Interviewer: The site on our target, a cytokinin riboside 5'-monophosphate phosphoribohydrolase from a Bdellovibrionales bacterium, mixes oily side chains with acidic ones. How does a small binder cover the first without stranding the second away from water?

Target sequence: MSASVCVFCSASDHVSPFFFSEIEILGRLLAEAGLEVWYGGASVGLMGRLADSVIEHGGVVKGIMPRAFEDKEIIHQGLAELIHVDTLVERKEMMMAKADAFLAFPGGVGTLDELMEVMAHRQLGLTQKPLIVMNILDFWRGFLDSLVEMQQQRMISMGLDDLFDVVEQPQEALTLLHKYGLVGSSPG

Starting binder: SEALALLIYYLKKYAEFAQELEKKYPDAIGVFEKVAGNAENGDPNDEEQDEKDDQDIDDFLDDNPEEEPQDQWLLKKLIQAYRRTMKRAKRRLQ

Modelled complex:
């Protein structure tokens, strides 16, 4: 049984080519590690590029798509599995149930929403599954600084290092997944 | 070492986008080399120099106005990431 990760990322086509390059690397590394990849299911933007990269490198990619988004995000046709849900709440619940770990790639409000859902569950002890924040080019600096302020004001009662990991590039995420025992020596 | 690998990573990323960045920001490599040189030759704990260099980056971007915000962001962040990694590497050698 292959372990799985869920990647939170944007469906926007309007982001820098730099982020497209980085998510291609992430997709390749996840595929080469034999990890199954869950994501939003879209064929466009960073989501589409992630899925294409995983597939191009022989990996398995699976999607969870709210019906309201299907016209805007165009379902990817190469998915090994697609789960249709009715609400964003259901999407997040399914993502958290299906994956063994979570990677937050640079993204917008939807990415932040998904990232915070996992973080809140970890703080409450409802999951022990790893959460890795991919702070590529310090993209998440403003968000991370806000969390530090919340901790300084005692609105967060535990150490931020206990809630999530922070990495600066895709390979570091794979190194952590290996440390967590999610990347075996078995072929994917 | 890990710090060297990360420095090479950021140099490769800058090179990948250098052609496009130089079209939009003439002499962007000069700004990169100046900030990188300050990080390499200076005190790794000197935050005042970092603030001055960030202002130099902002002044350079302001002299090249009306480019896409994403390109301005990318140039600044690549320079800052390289500086941060160089300073981190120097601290480990102390």
């Amino acid at each position: 049984m292959s372990a799985s990760v869920c990647v939170f990322c944007s469906a926007s086509d309007h982001v820098s080519p730099f982020f497209f390059s980085e998510i291609e690397i992430l997709g390749r590394l996840l595929a080469e590690a034999g990890l199954e990849v869950w994501y939003g299911g879209a064929s466009v933007g960073l989501m589409g590029r992630l899925a294409d990269s995983v597939i191009e490198h022989g990996g398995v990619v699976k999607g969870i798509m709210p019906r309201a988004f299907e016209d805007k995000e165009i379902i990817h046709q190469g998915l090994a599995e697609l789960i249709h849900v009715d609400t964003l709440v259901e999407r997040k619940e399914m993502m958290m149930a299906k994956a063994d770990a979570f990677l937050a790639f640079p993204g917008g409000v939807g990415t932040l929403d998904e990232l915070m859902e996992v973080m809140a569950h970890r703080q409450l002890g409802l999951t022990q599954k790893p959460l890795i924040v991919m702070n590529i080019l310090d993209f998440w600096r403003g968000f991370l600084d806000s969390l530090v302020e919340m901790q300084q004001q005692r609105m967060i009662s535990m150490g931020l290092d206990d809630l999530f990991d922070v990495v600066e590039q895709p390979q570091e995420a794979l190194t952590l997944l290996h440390k967590y025992g999610l990347v075996g020596s078995s072929p994917g | 070492s890990e710090a060297l690998a990360l420095l090479i990573y950021y140099l490769k990323k800058y090179a990948e986008f250098a052609q496009e960045l130089e079209k939009k920001y003439p002499d962007a490599i000069g700004v990169f080399e100046k900030v990188a040189g300050n990080a390499e030759n200076g005190d790794p704990n000197d935050e005042e120099q970092d603030e001055k260099d960030d202002q130099d980056i902002d002044d350079f971007l302001d002299d090249n106005p009306e480019e896409e915000p994403q390109d301005q962001w990318l140039l600044k962040k690549l320079i800052q990431a390289y500086r941060r990694t160089m300073k981190r590497a120097k601290r480990r050698l102390q």

Designer: It starts with helices 1 and 4, which meet the target's Phe18, Phe19 and Leu137 and pair bases with its Glu22 and Glu168. All structures and binding outcomes here are computed, not measured. Each mutant is compared with the reference, the best binder so far.

Interviewer: Does isoleucine in place of Gln70, with phenylalanine in place of Leu78, affect binding?

Designer: It seems to: predicted binding weakens sharply. Gln70 hydrogen-bonds to the backbone of the target's His14, and Leu78 rests on its Leu137. Isoleucine cannot make that bond, and phenylalanine may be too bulky, but the mutant has no reliable pose to tell us which matters.

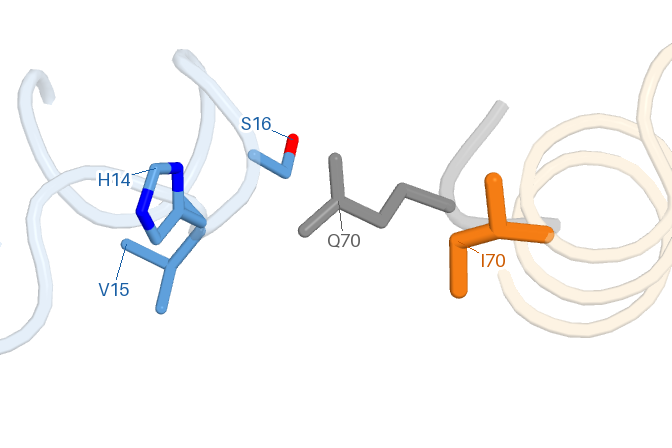
Isoleucine (orange, new) in place of Gln70 (gray, old), overlaid on the reference pose by target His14, Val15 and Ser16 (blue). These views use one predicted model apiece and draw its polar contacts as dashes; a bond that most other predictions lack is treated as absent in the text.

Interviewer: Phenylalanine in place of Tyr9: gain, loss or wash?

Designer: A large predicted gain, making this the reference. Tyr9 hydrogen-bonds to the target's Glu22 and touches Gln169; without the hydroxyl, the ring settles against the target's Ile25. The binder's Tyr10 takes over the Glu22 bond, its Leu6 moves from target Gln169 to Gln171, and its Leu74 loosens from target Phe18. Plausibly the binder gains an oily contact while keeping the acid partnered.

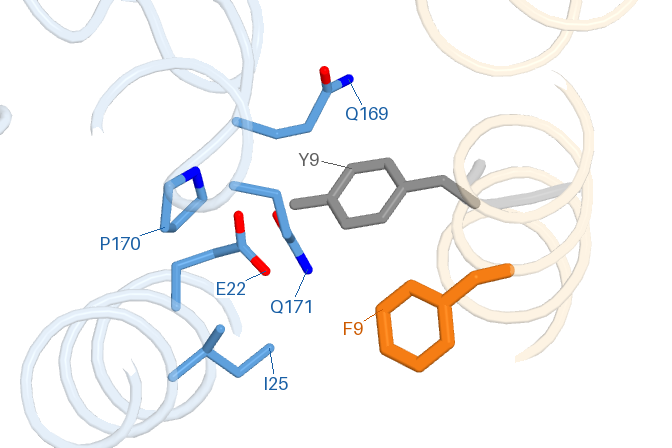
Phenylalanine in place of Tyr9, near target Glu22, Ile25 and Gln169.

Interviewer: Is the mutant with phenylalanine in place of Lys77 a better binder?

Designer: No, it is predicted to be far poorer, with no dependable pose. Lys77 lies against the target's Leu137 and forms a salt bridge with Asp138. A ring could supply the oily contact, but probably leaves the acid unanswered.

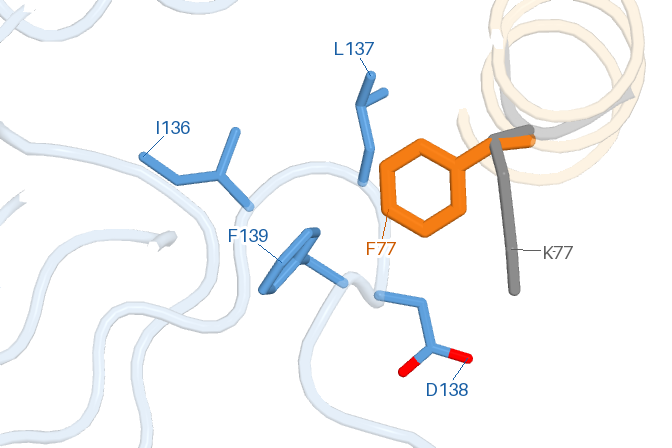
Phenylalanine in place of Lys77, overlaid on the reference pose by target Leu137 and Asp138.

Interviewer: Would tryptophan in place of Tyr14, with alanine in place of Leu74, cost the binder its grip?

Designer: Yes, its modelled grip loosens greatly. Tyr14 contacts the target's Phe18 and Leu137 and hydrogen-bonds to Gln169, while Leu74 only grazes the target. No credible pose emerges; the larger ring may crowd its slot, or alanine may leave a hollow.

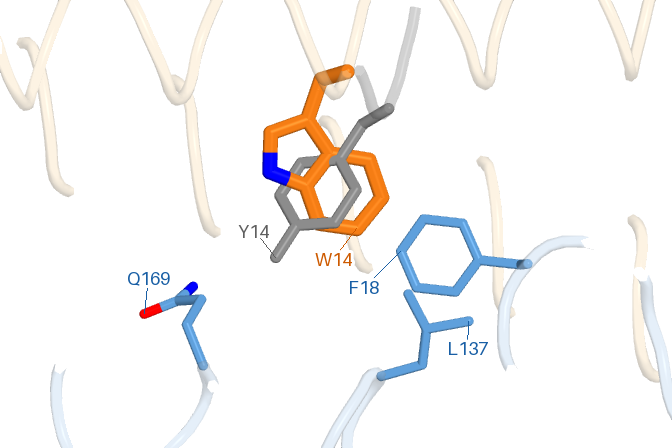
Tryptophan in place of Tyr14, overlaid on the reference pose by target Phe18, Leu137 and Gln169.

Interviewer: Tell me whether aspartate in place of Phe17 affects binding.

Designer: Predicted binding falls steeply, and the pose becomes uncertain. Phe17 covers the target's Pro17 and Phe18. A short, charged side chain likely gives up that packing and is costly to bury there.

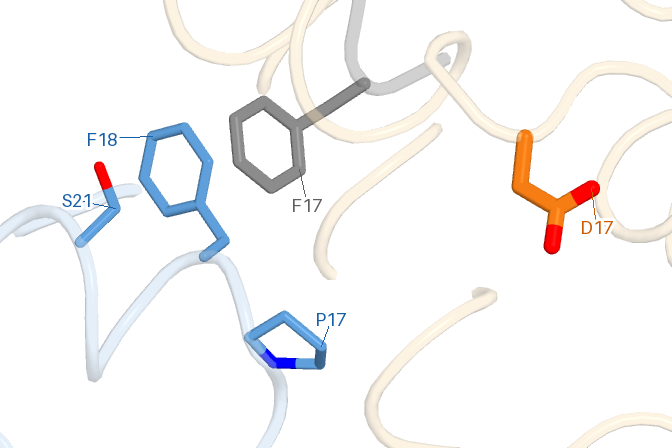
Aspartate in place of Phe17, overlaid on the reference pose by target Pro17 and Phe18.

Interviewer: Gain, loss or wash for histidine in place of Phe9 and lysine in place of Arg88?

Designer: A heavy predicted loss. His9 trades the target's Ile25 for a hydrogen bond to Glu22. Arg88 bridges the target's Glu168 and Glu172, whereas lysine reaches only Glu168. The polar ring echoes the original tyrosine, so I suspect position 9, though the mutations aren't separated.

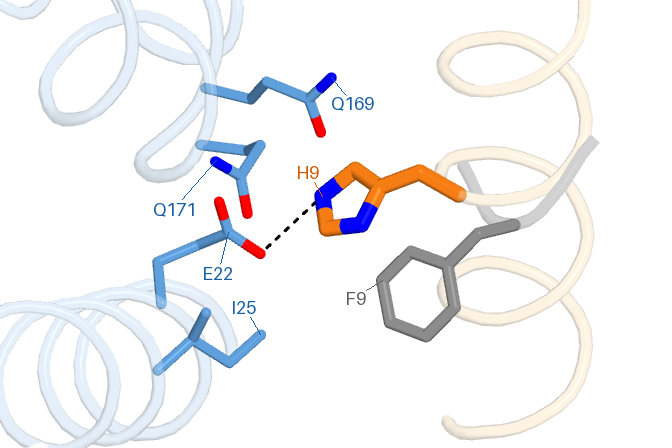
Histidine in place of Phe9, near target Glu22 and Ile25.

Interviewer: Does valine in place of Tyr14, with lysine in place of Gln70, make a better binder?

Designer: No, a much poorer one in the prediction, without a trustworthy pose. Valine lacks the tyrosine's reach toward target Phe18, Leu137 and Gln169, and lysine may not reproduce the bond to the target's His14 backbone. Either could be responsible.

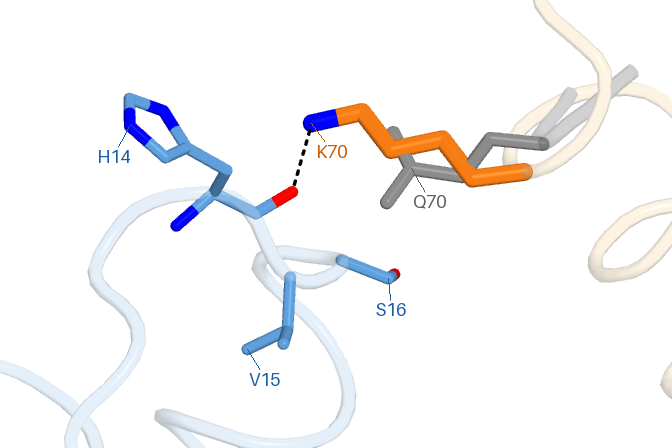
Lysine in place of Gln70, near target His14, Val15 and Ser16.

Interviewer: With glutamate in place of Gln55, would the grip loosen?

Designer: No, the predicted grip is about the same, so the reference stays. Neither side chain at this helix 3 position makes steady contact with the target.

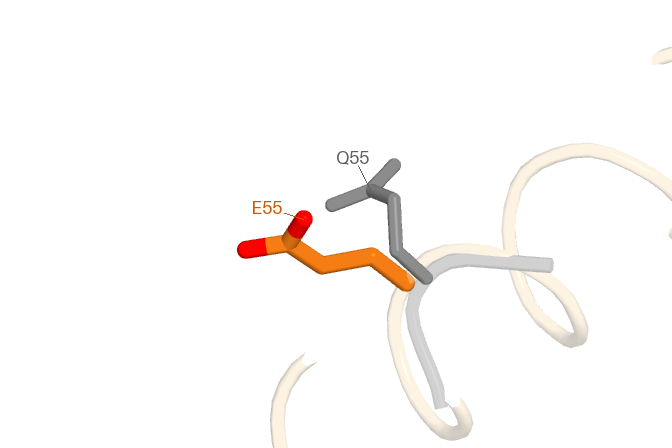
Glutamate in place of Gln55, with no target residue close enough to draw.

Interviewer: Do methionine in place of Lys13 and tyrosine in place of Lys77 change binding?

Designer: They seem to: computed binding is far weaker, with no settled pose. Lys13 leans on the target's Phe18, hydrogen-bonds to Ser21 and pairs with Glu22; Lys77 pairs with its Asp138. Both replacements are uncharged, so losing those salt bridges is a likely cause.

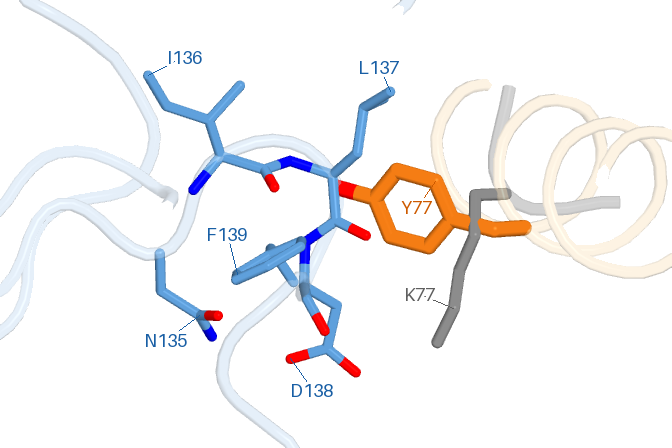
Tyrosine in place of Lys77, overlaid on the reference pose by target Leu137 and Asp138.

Interviewer: Arginine in place of Lys77, glycine in place of Arg84: gain, loss or wash?

Designer: A predicted wash, and neither is kept. Arg77 replaces the lysine's contacts with hydrogen bonds to the backbone of target Leu137 and Asp138, but approaches the target's like-charged Arg141. Gly84 gives up a salt bridge to target Glu168. Position 77 apparently tolerates another long base, though opposing effects could be cancelling.

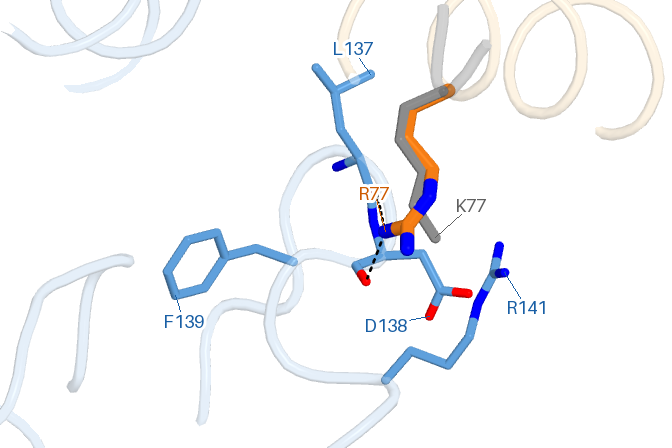
Arginine in place of Lys77, near target Leu137, Asp138 and Arg141.

Interviewer: Is the version with isoleucine in place of Leu74 and glutamate in place of Arg88 better?

Designer: Yes, it is predicted to bind better, and becomes the reference. Leu74 only brushes the target's Ser16, Phe18 and Leu137, whereas Ile74 nestles against Ser16 and Phe19. Glu88 forfeits the salt bridges to target Glu168 and Glu172, so those appear dispensable. Isoleucine's earlier branch point may fit better, but the credit belongs to the pair.

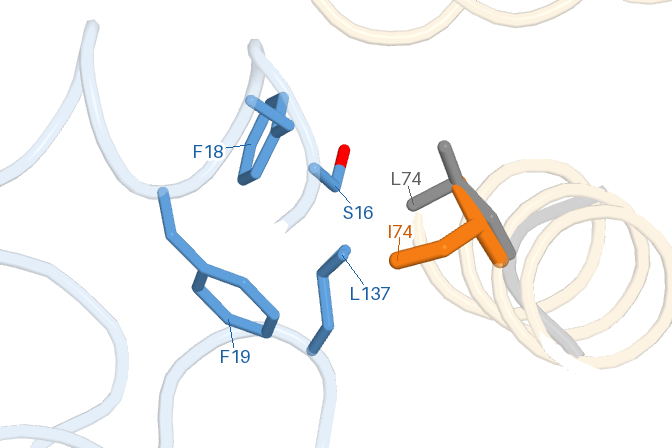
Isoleucine in place of Leu74, near target Ser16, Phe18, Phe19 and Leu137.

Interviewer: Would leucine in place of Ile74, with asparagine in place of Thr85, loosen the grip?

Designer: Yes, greatly, in the model. Leu74 leaves the target's Ser16 and Phe19 and just skims Leu137. Asn85 hydrogen-bonds to target Glu22, where threonine had no steady contact. The pose shifts, and the binder's Tyr10, Tyr14 and Gln70 lose contacts with target Gln171, Gln169 and His14, respectively. This fits a preference for isoleucine, but the asparagine could also be pulling the binder askew.

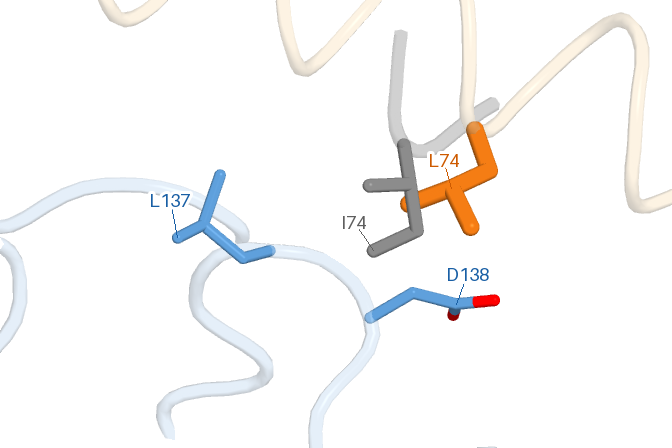
Leucine in place of Ile74, with the old binder overlaid on the new pose by target Leu137 and Asp138.

Interviewer: Does leucine in place of Tyr10 affect binding?

Designer: It seems to: predicted binding weakens. Tyr10 hydrogen-bonds to the target's Glu22 and Gln171 and lies against both and Gln169. Leucine keeps only Gln169. The binder's Tyr14 also loses target Leu137, and its Arg84 loses target Glu168. This polar patch probably suits a ring with a hydroxyl.

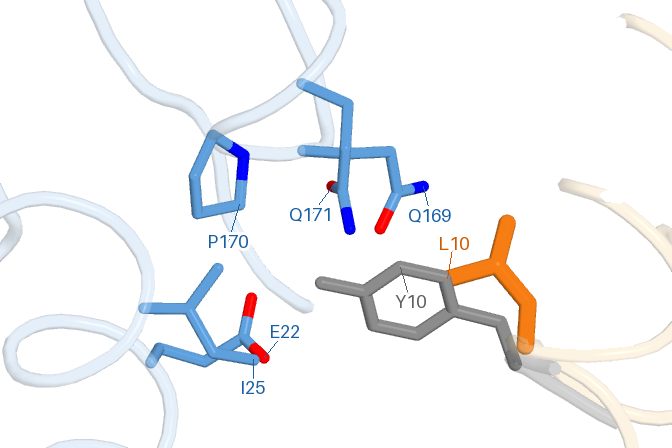
Leucine in place of Tyr10, near target Glu22, Gln169 and Gln171.

Interviewer: And tyrosine in place of Met86: gain, loss or wash?

Designer: A wash, as computed, so it isn't kept. Although on helix 4, neither residue holds a steady contact with the target.

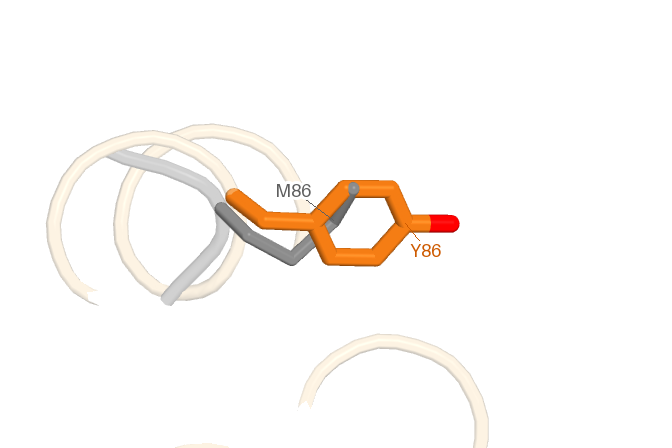
Tyrosine in place of Met86, with no target residue close enough to draw.

Interviewer: Do leucine in place of Phe9 and glutamine in place of Lys13 give a better binder?

Designer: No, the prediction is far poorer. Leu9 loses the target's Ile25, and Gln13 gives up the lysine's hold on target Phe18, Ser21 and Glu22 for glancing contact with Glu22 and Ile25. The binder's Tyr10 and Tyr14 lose target Glu22 and Leu137, respectively, although its Gln70 gains target Ser16. Lost reach and lost charge may both contribute.

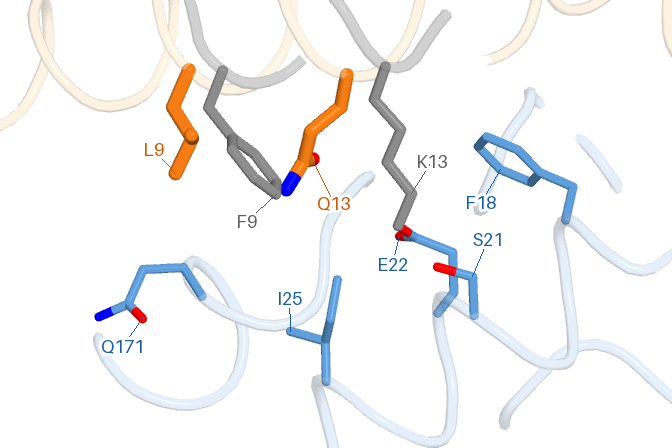
Leucine in place of Phe9 and glutamine in place of Lys13, near target Phe18, Ser21, Glu22 and Ile25.

Interviewer: Which design comes out best?

Designer: The one carrying Phe9, Ile74 and Glu88, with a confidently modelled interface and far better predicted binding than the start.

Final binder: SEALALLIFYLKKYAEFAQELEKKYPDAIGVFEKVAGNAENGDPNDEEQDEKDDQDIDDFLDDNPEEEPQDQWILKKLIQAYRRTMKEAKRRLQ

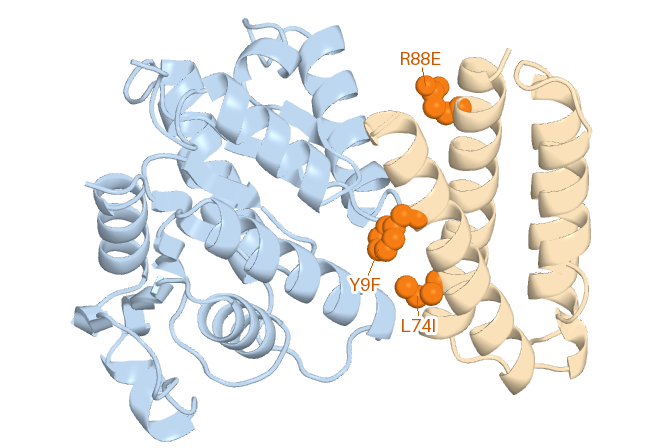
The final complex, with the target pale blue, the binder pale orange and the side chains that differ from the start as orange spheres.

Interviewer: What does this target want from a binder?

Designer: The predictions favor nonpolar packing bordered by well-placed polar partners. On helix 1, that means phenylalanine at 9 for the target's Ile25 and at 17 for its Pro17 and Phe18, plus Tyr10 and Lys13 for its Glu22, and Tyr14 spanning its Phe18, Leu137 and Gln169. On helix 4, they favor Ile74 against the target's Ser16 and Phe19, and a long base at 77 by its Asp138. Gln70 bonds to the target's backbone, while Leu78 and the unmutated Trp73 help cover its Leu137. The evidence for 13, 14, 70, 74 and 78 comes from paired mutations, so it is less certain.

The predictions argue against polar rings at 9, an acid at 17, leucine at 10, aromatics at 77 and removing the charge at 13. An added hydrogen bond or salt bridge is no guarantee of a predicted gain, and the mutations at 55 and 86, which make no steady contact, change little.